Student: The target is the bacterial ATP synthase epsilon chain.

Target sequence: MTKSLFFNFIISSITMHFTLVSISRKALEFTDIEWVTIPTRDGEITILLNHEPLITALVPGILIVRADSKDTSYAIGGGVAEITAENVIVTADMVEDGTSLDIDAIRAKKEEAQKLLEEYKNRGESMDMETYVELEQQFLKESAKEQLSIG

Starting minibinder: MIIFDEDFSKMSIEELKKGIKNQIRKFIKLYKNGDDDDEDRIKAFKRLIIFLKYLVKKLKKEKK

Backbone model:
């Protein structure tokens, strides 16, 4: 094996690992992915091999992972992503893959969260920041699940 | 109610980042060990979010 062929073989063998973990589900591990897209407050970001190290907060939304030229989508809650050159670890309070979603229940919960947010706003009662954040997170989680169910 | 002993407000940016990394590993270990106790996973996740909250606060302060 020439040095050039050996070098090309080593480069083509470098893979990116992805781990997705939630409170209520077992860890999902992908040993070789092409990229993953994660939802952050500043927008959707796509992580490829050799991304600079990063720790970022996640918002509820859609996570998309591409492996073996196929895209797999998950609805995730809020959490944190740890990114290194060869590894992405996502820890979220919810992960759903769409296989058991009840769209009517999702829409009811989404409407309930929205009504509670509007009720507090309209009554002029002070809402502590923690309660407001929880209601907003619930609305965004149900919205992500709805999006996953429709698509 | 989950209460943590650490004083997160006194941790440096590097300590908070290390805490986040360590807490992520702990969270994954709970899953791999087959731990069925949801309270341990919830506690680990809440601690992780508190570390993240204080990291964000410190990063905003450093820019001033």
């Amino acid at each position: 094996m020439t040095k050039s062929l050996f070098f090309n073989f080593i480069i083509s063998s470098i893979t990116m690992h992805f781990t997705l973990v939630s409170i209520s589900r077992k860890a999902l591990e992908f040993t070789d992915i092409e990229w993953v897209t994660i939802p952050t407050r500043d927008g959707e970001i796509t992580i490829l091999l050799n991304h600079e190290p990063l720790i970022t907060a996640l918002v509820p939304g859609i996570l998309i992972v591409r492996a073996d030229s196929k895209d797999t989508s998950y609805a995730i809650g809020g959490g944190v992503a740890e990114i290194t050159a060869e590894n992405v670890i996502v820890t979220a309070d919810m992960v759903e893959d769409g296989t058991s979603l009840d769209i009517d229940a999702i829409r009811a919960k989404k409407e309930e969260a929205q009504k509670l947010l509007e009720e507090y706003k309209n009554r002029g009662e002070s809402m502590d920041m923690e309660t407001y954040v929880e209601l907003e997170q619930q609305f965004l989680k149900e919205s992500a699940k709805e999006q996953l169910s429709i698509g | 109610m989950i209460i943590f002993d650490e004083d997160f407000s006194k941790m440096s940016i590097e300590e908070l980042k290390k805490g986040i990394k360590n807490q992520i590993r702990k969270f994954i270990k709970l899953y791999k060990n087959g731990d069925d106790d949801d309270e341990d996973r919830i506690k680990a996740f809440k601690r992780l979010i508190i570390f993240l909250k204080y990291l964000v606060k410190k990063l905003k302060k450093e820019k001033k």

All structures and binding effects discussed here are predicted, not measured.

What does Leu55→Tyr do in the binder?

Tutor: It is predicted to be helpful, and the variant becomes the incumbent. Leu55, in helix 3, has no steady target contact, whereas tyrosine rests against the target's Ile55. The larger ring probably reaches a nonpolar surface that leucine cannot. Elsewhere, binder Tyr31 leaves target Lys26, and binder Arg41 meets target Arg25 despite their like charges.

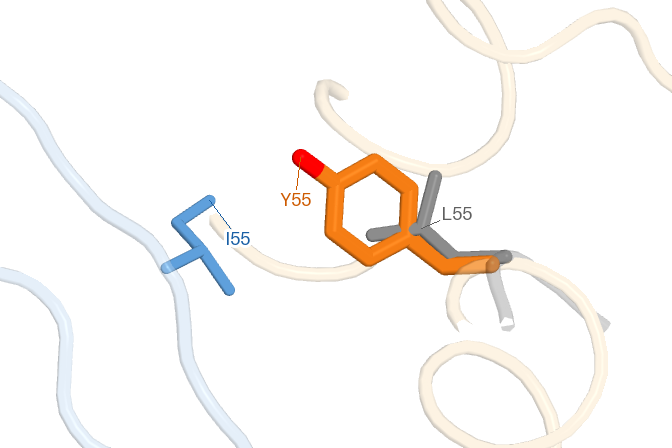
Leu55→Tyr, with the old side chain in gray, the new one in orange and target Ile55 in blue. Dashes in these pictures mark polar contacts in a single prediction; a bond that most other predictions lack is treated as absent in the text.

Student: What about Ile24→Gly?

Tutor: That is far inferior by the score, so Ile24 stays. From helix 2 it lies against Val80 and Ile89 on the target's strands, and with glycine the binder cannot be placed confidently. Glycine removes the hydrophobic side chain and tends to loosen helices, and either effect could contribute.

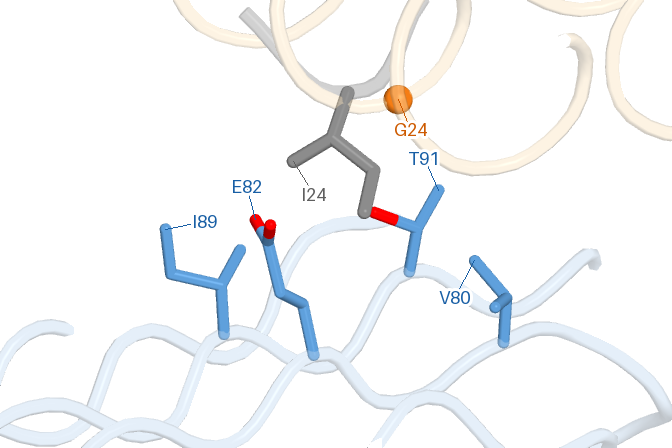
Ile24→Gly beside target Val80, Glu82, Ile89 and Thr91.

Student: How does Phe4→Thr + Asp38→Gln fare?

Tutor: The pair is superior by the score, and both substitutions join the incumbent. Loop position 4 has no steady target contact before or after. In helix 3, Gln38 reaches target Ile23, which Asp38 does not. Binder Ile42 also meets that residue, and binder Phe45 replaces Ile49 against target Gly79. A longer, neutral side chain plausibly suits a hydrophobic neighbor better than aspartate, but this trial cannot assign the credit.

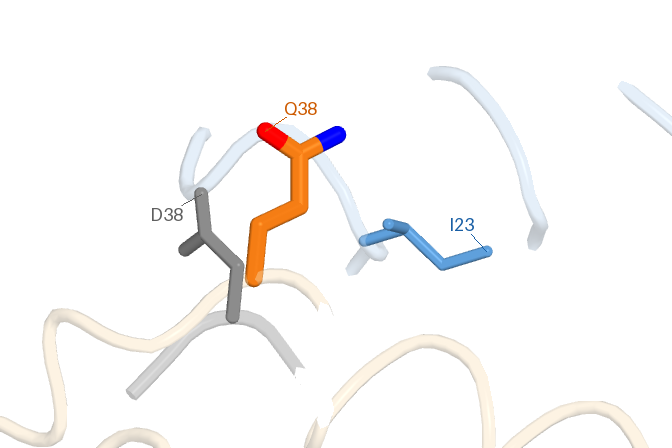
Asp38→Gln next to target Ile23.

Student: And Arg41→Ser?

Tutor: It is predicted to be very harmful and is dropped. Arg41, in helix 3, leans on target Ile23 and hydrogen-bonds to its backbone. Serine only grazes Ile23 and Arg25 in that target loop, and binder Gln38 loses its contact too. Serine seems too short to stand in for arginine.

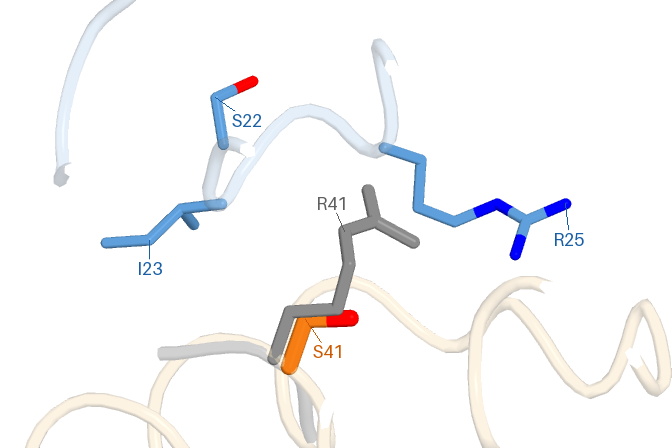
Arg41→Ser with target Ser22, Ile23 and Arg25.

Student: What happens with Arg41→His + Leu52→Gln?

Tutor: By the score, this is far inferior to the incumbent. His41 touches target Arg25 but lacks arginine's backbone hydrogen bond. Gln52, in helix 3, keeps leucine's contacts with target Ala57 and Val80, but brings a polar amide to nonpolar partners. Binder Ile49 regains target Gly79, while binder Ile24 and Gln38 lose target Val80 and Ile23, respectively. Either substitution could be responsible, and neither is kept.

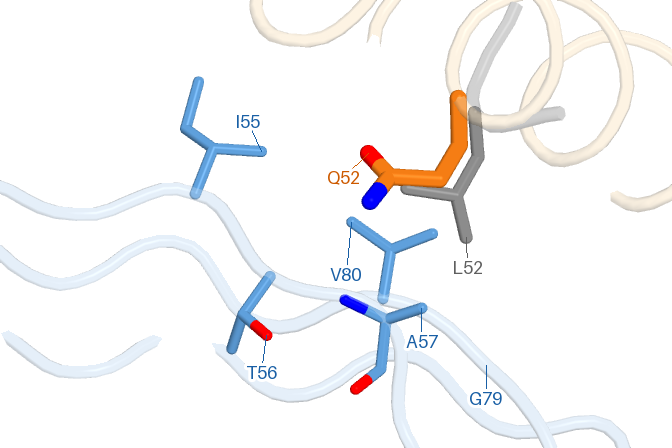
Leu52→Gln among target Ile55, Thr56, Ala57, Gly79 and Val80.

Student: What comes of Ile20→Gly + Asp36→Arg?

Tutor: Together they are predicted to be very harmful, so the incumbent stands. Ile20, in helix 2, covers target Ile55, while Asp36 sits in a loop with no steady partner. The variant has no reliable docked arrangement. Lost packing and a more flexible helix are plausible causes, although the charge reversal cannot be excluded.

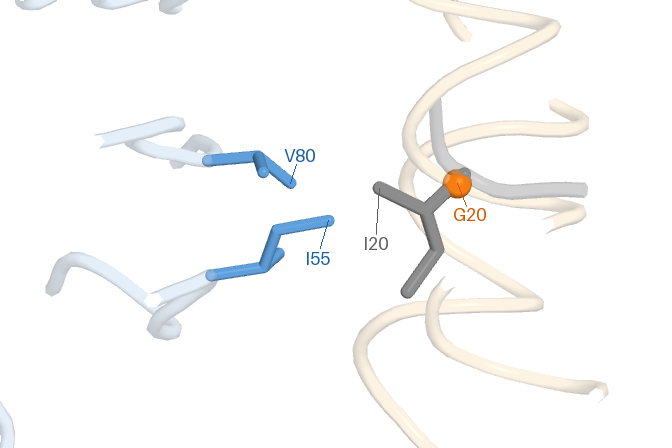
Ile20→Gly near target Ile55 and Val80.

Student: How about Phe45→Leu?

Tutor: Leucine is far inferior by the score and is discarded. Phe45, in helix 3, spreads across target Ile23, Gly79, Thr91, Ala92 and Asp93, and with leucine the binder's placement becomes uncertain. Hydrophobicity alone appears insufficient here, perhaps because the surface needs a broad, flat ring.

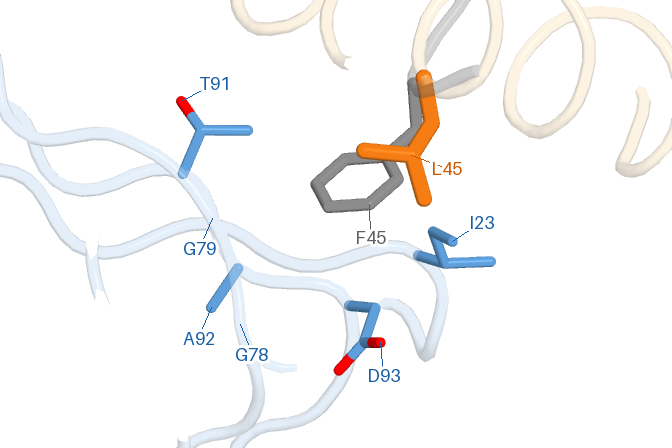
Phe45→Leu, overlaid on the incumbent's pose, with target Ile23, Gly78, Gly79, Thr91, Ala92 and Asp93.

Student: What does Lys21→His change?

Tutor: It is predicted to be harmless, with no real gain, so lysine stays. This helix 2 position trades contact with target Ile55 for packing and a hydrogen bond with target Glu82, which binder Ile24 now touches too. The gains and the loss may simply balance.

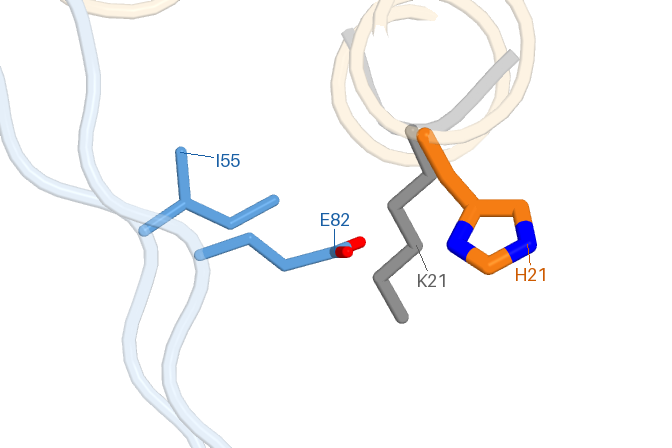
Lys21→His with target Ile55 and Glu82.

Student: And Phe27→Ser?

Tutor: This one is predicted to be very harmful, and Phe27 is retained. Its ring extends from helix 2 to target Val21, Ser22, Ile23 and Thr91. With serine, no convincing complex emerges, presumably because a small polar group cannot fill the space between those residues.

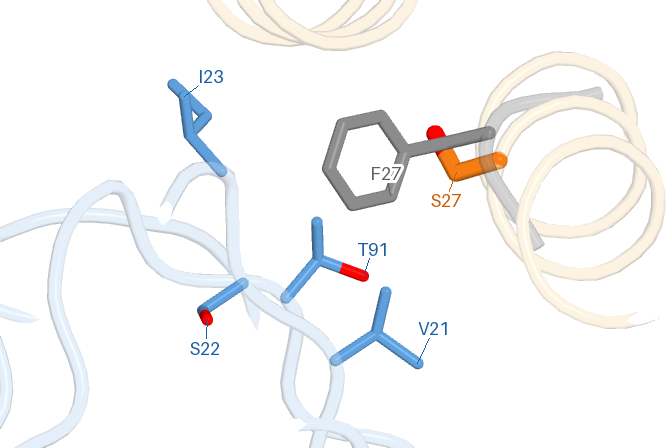
Phe27→Ser facing target Val21, Ser22, Ile23 and Thr91.

Student: Where does Arg41→Ile + Phe45→Met land?

Tutor: It is far inferior by the score, leaving the incumbent unchanged. Isoleucine's side chain cannot donate arginine's hydrogen bond to the backbone of target Ile23, and flexible methionine lacks the ring that covers target Thr91 through Asp93. Both losses could matter, but the modelled complex is too uncertain to show new contacts.

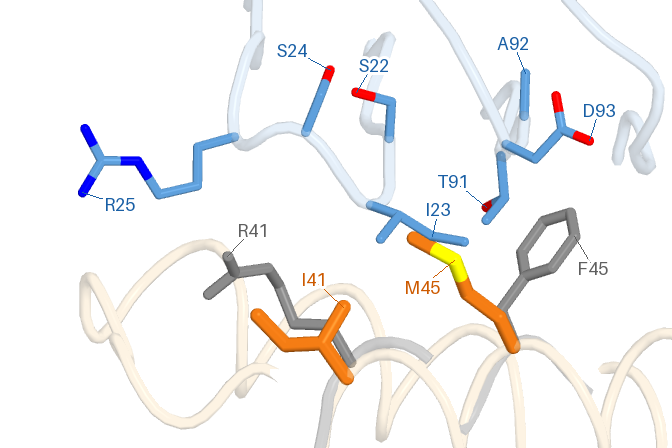
Arg41→Ile + Phe45→Met, overlaid on the incumbent's pose, with target Ser22 through Arg25 and Thr91 through Asp93.

Student: What is the effect of Lys17→Arg?

Tutor: The two are about level by the score, and Lys17 remains. Either side chain reaches from helix 2 to target Ile55. Both offer a long aliphatic stem with a positive tip, which may make them interchangeable here.

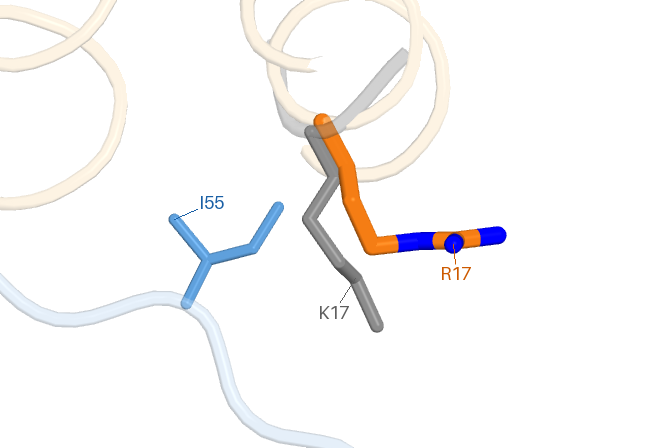
Lys17→Arg alongside target Ile55.

Student: And of Lys32→Ile?

Tutor: It is predicted to be harmless but does not displace the incumbent. Lys32, in helix 2, forms a salt bridge with target Glu29, while isoleucine makes no lasting contact. The bridge apparently adds little, as often happens when water competes for charged groups.

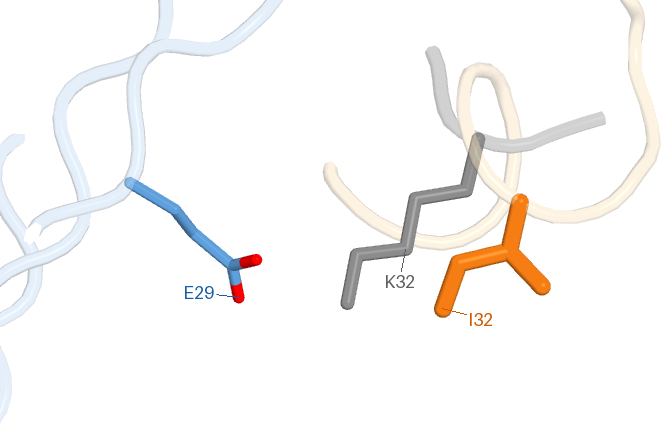
Lys32→Ile near target Glu29.

Student: How does Phe45→Tyr compare?

Tutor: It roughly ties by the score, so phenylalanine stays. Tyrosine preserves the ring's contacts and adds hydrogen bonds to the backbone of target Gly78 and Asp93. Set beside leucine, this suggests that the aromatic ring is what counts. The new bonds may only repay the cost of taking the hydroxyl out of water.

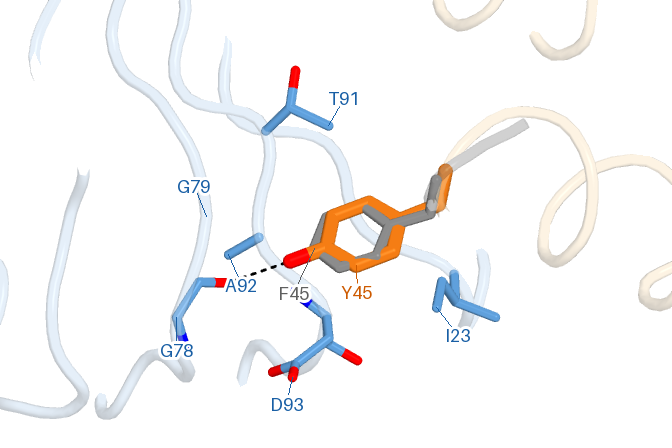
Phe45→Tyr amid target Ile23, Gly78, Gly79, Thr91, Ala92 and Asp93.

Student: What about Ile42→Ala + Phe45→Leu?

Tutor: The combination is predicted to be very harmful and is not kept. It shortens the helix 3 isoleucine that touches target Ile23 and removes the neighboring ring, leaving no dependable binding geometry. Phe45→Leu is already very harmful alone in the predictions, so this says little about Ile42.

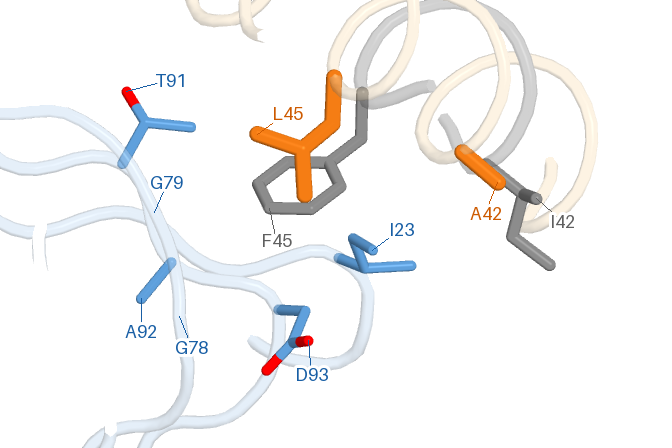
Ile42→Ala + Phe45→Leu with target Ile23, Gly78, Gly79 and Thr91 through Asp93.

Student: What does Ile24→Tyr + Phe45→Thr give?

Tutor: A design far inferior by the score, so the incumbent holds. Tyrosine may be too bulky where Ile24 meets target Val80 and Ile89, and threonine is probably too small to cover Phe45's patch. The binder's position is unresolved, and the two effects cannot be separated.

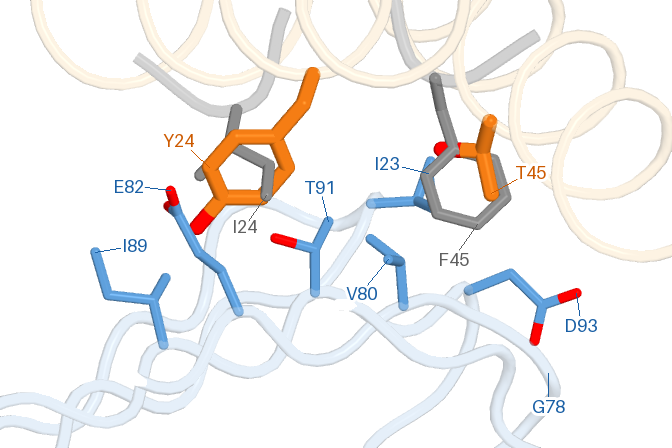
Ile24→Tyr + Phe45→Thr with target residues including Ile23, Val80, Ile89 and Thr91.

Student: And Ile24→Leu + Leu52→Ala?

Tutor: That pair is also predicted to be very harmful and is set aside. Binder Ile24 and Leu52 both touch target Val80, and also reach target Ile89 and Ala57, respectively. The replacements remain nonpolar, yet yield no trustworthy complex. Altered branching at position 24, lost bulk at position 52, or both may spoil the fit.

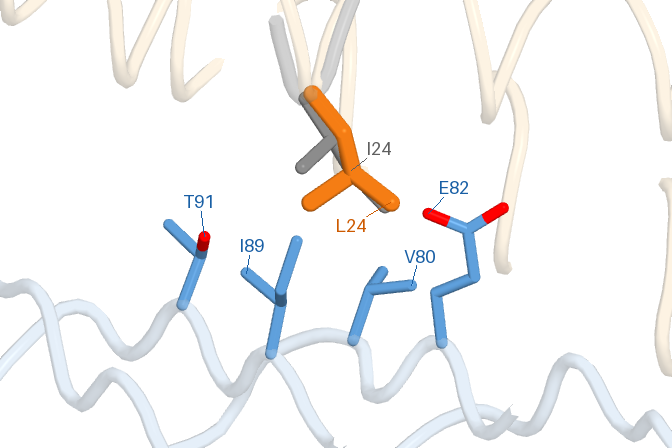
Ile24→Leu beside target Val80, Glu82, Ile89 and Thr91.

Student: How does Tyr31→Val do?

Tutor: Valine is superior by the score and enters the incumbent. Tyr31, in helix 2, lies against target Arg25 and Ala27, whereas valine meets Lys26 in the same target loop. Binder Lys32 gains contact with target Ala27, and binder Lys21 with target Glu82. The smaller residue may let the helix settle differently, though the contacts do not establish the cause.

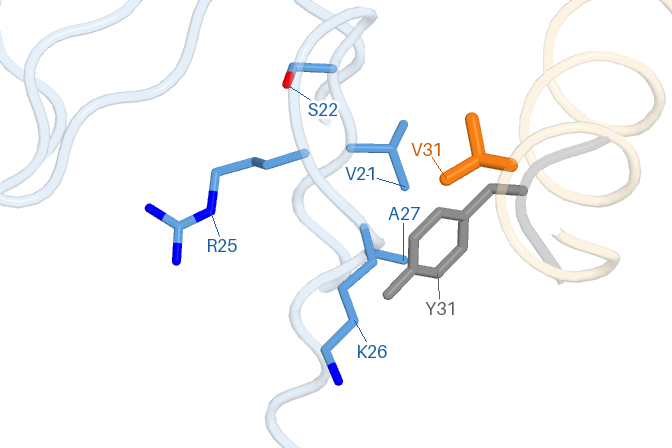
Tyr31→Val with target Val21, Ser22, Arg25, Lys26 and Ala27.

Student: What happens with Lys10→Ala?

Tutor: It is predicted to be harmless, without benefit, and is not adopted. Neither residue at this helix 1 position steadily touches the target. Binder Lys21 loses its contact with target Glu82, apparently at little cost.

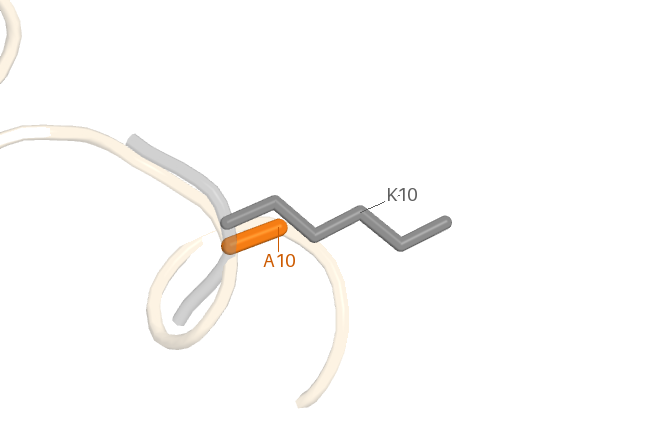
Lys10→Ala, with no target residue close enough to be drawn.

Student: Which design is best overall?

Tutor: The one carrying Phe4→Thr + Tyr31→Val + Asp38→Gln + Leu55→Tyr. It is far superior to the start by the score, and its interface is predicted with confidence.

Final sequence: MIITDEDFSKMSIEELKKGIKNQIRKFIKLVKNGDDDQEDRIKAFKRLIIFLKYYVKKLKKEKK

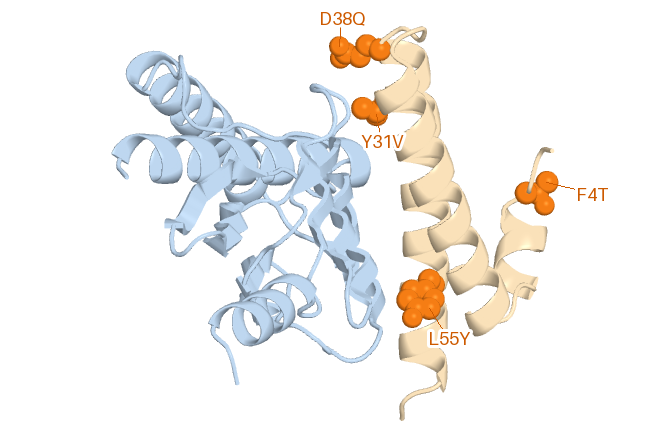
The final complex, with the target in pale blue, the binder in pale orange and side chains that differ from the start as orange spheres.

Student: What does this target want from a binder?

Tutor: The predictions favor a closely fitted hydrophobic face on helices 2 and 3. Binder Ile24 covers target Val80, Phe27 spans target Val21 through Ile23, and phenylalanine or tyrosine at position 45 covers target Ile23 and Thr91 through Asp93. They also favor binder Arg41, which reaches the backbone of target Ile23. Nonpolar Ile20 and Leu52 look worth keeping in the binder, though that evidence comes from paired substitutions.

Around this core, they favor tyrosine at binder position 55 against target Ile55, compact valine at 31, and possibly neutral glutamine at 38. Binder positions 10, 17, 21 and 32 tolerate the substitutions tried, and an extra hydrogen bond or salt bridge does not necessarily improve predicted binding. What they disfavor is glycine or small polar residues in the core, loss of the aromatic ring at 45, and a shorter side chain at 41.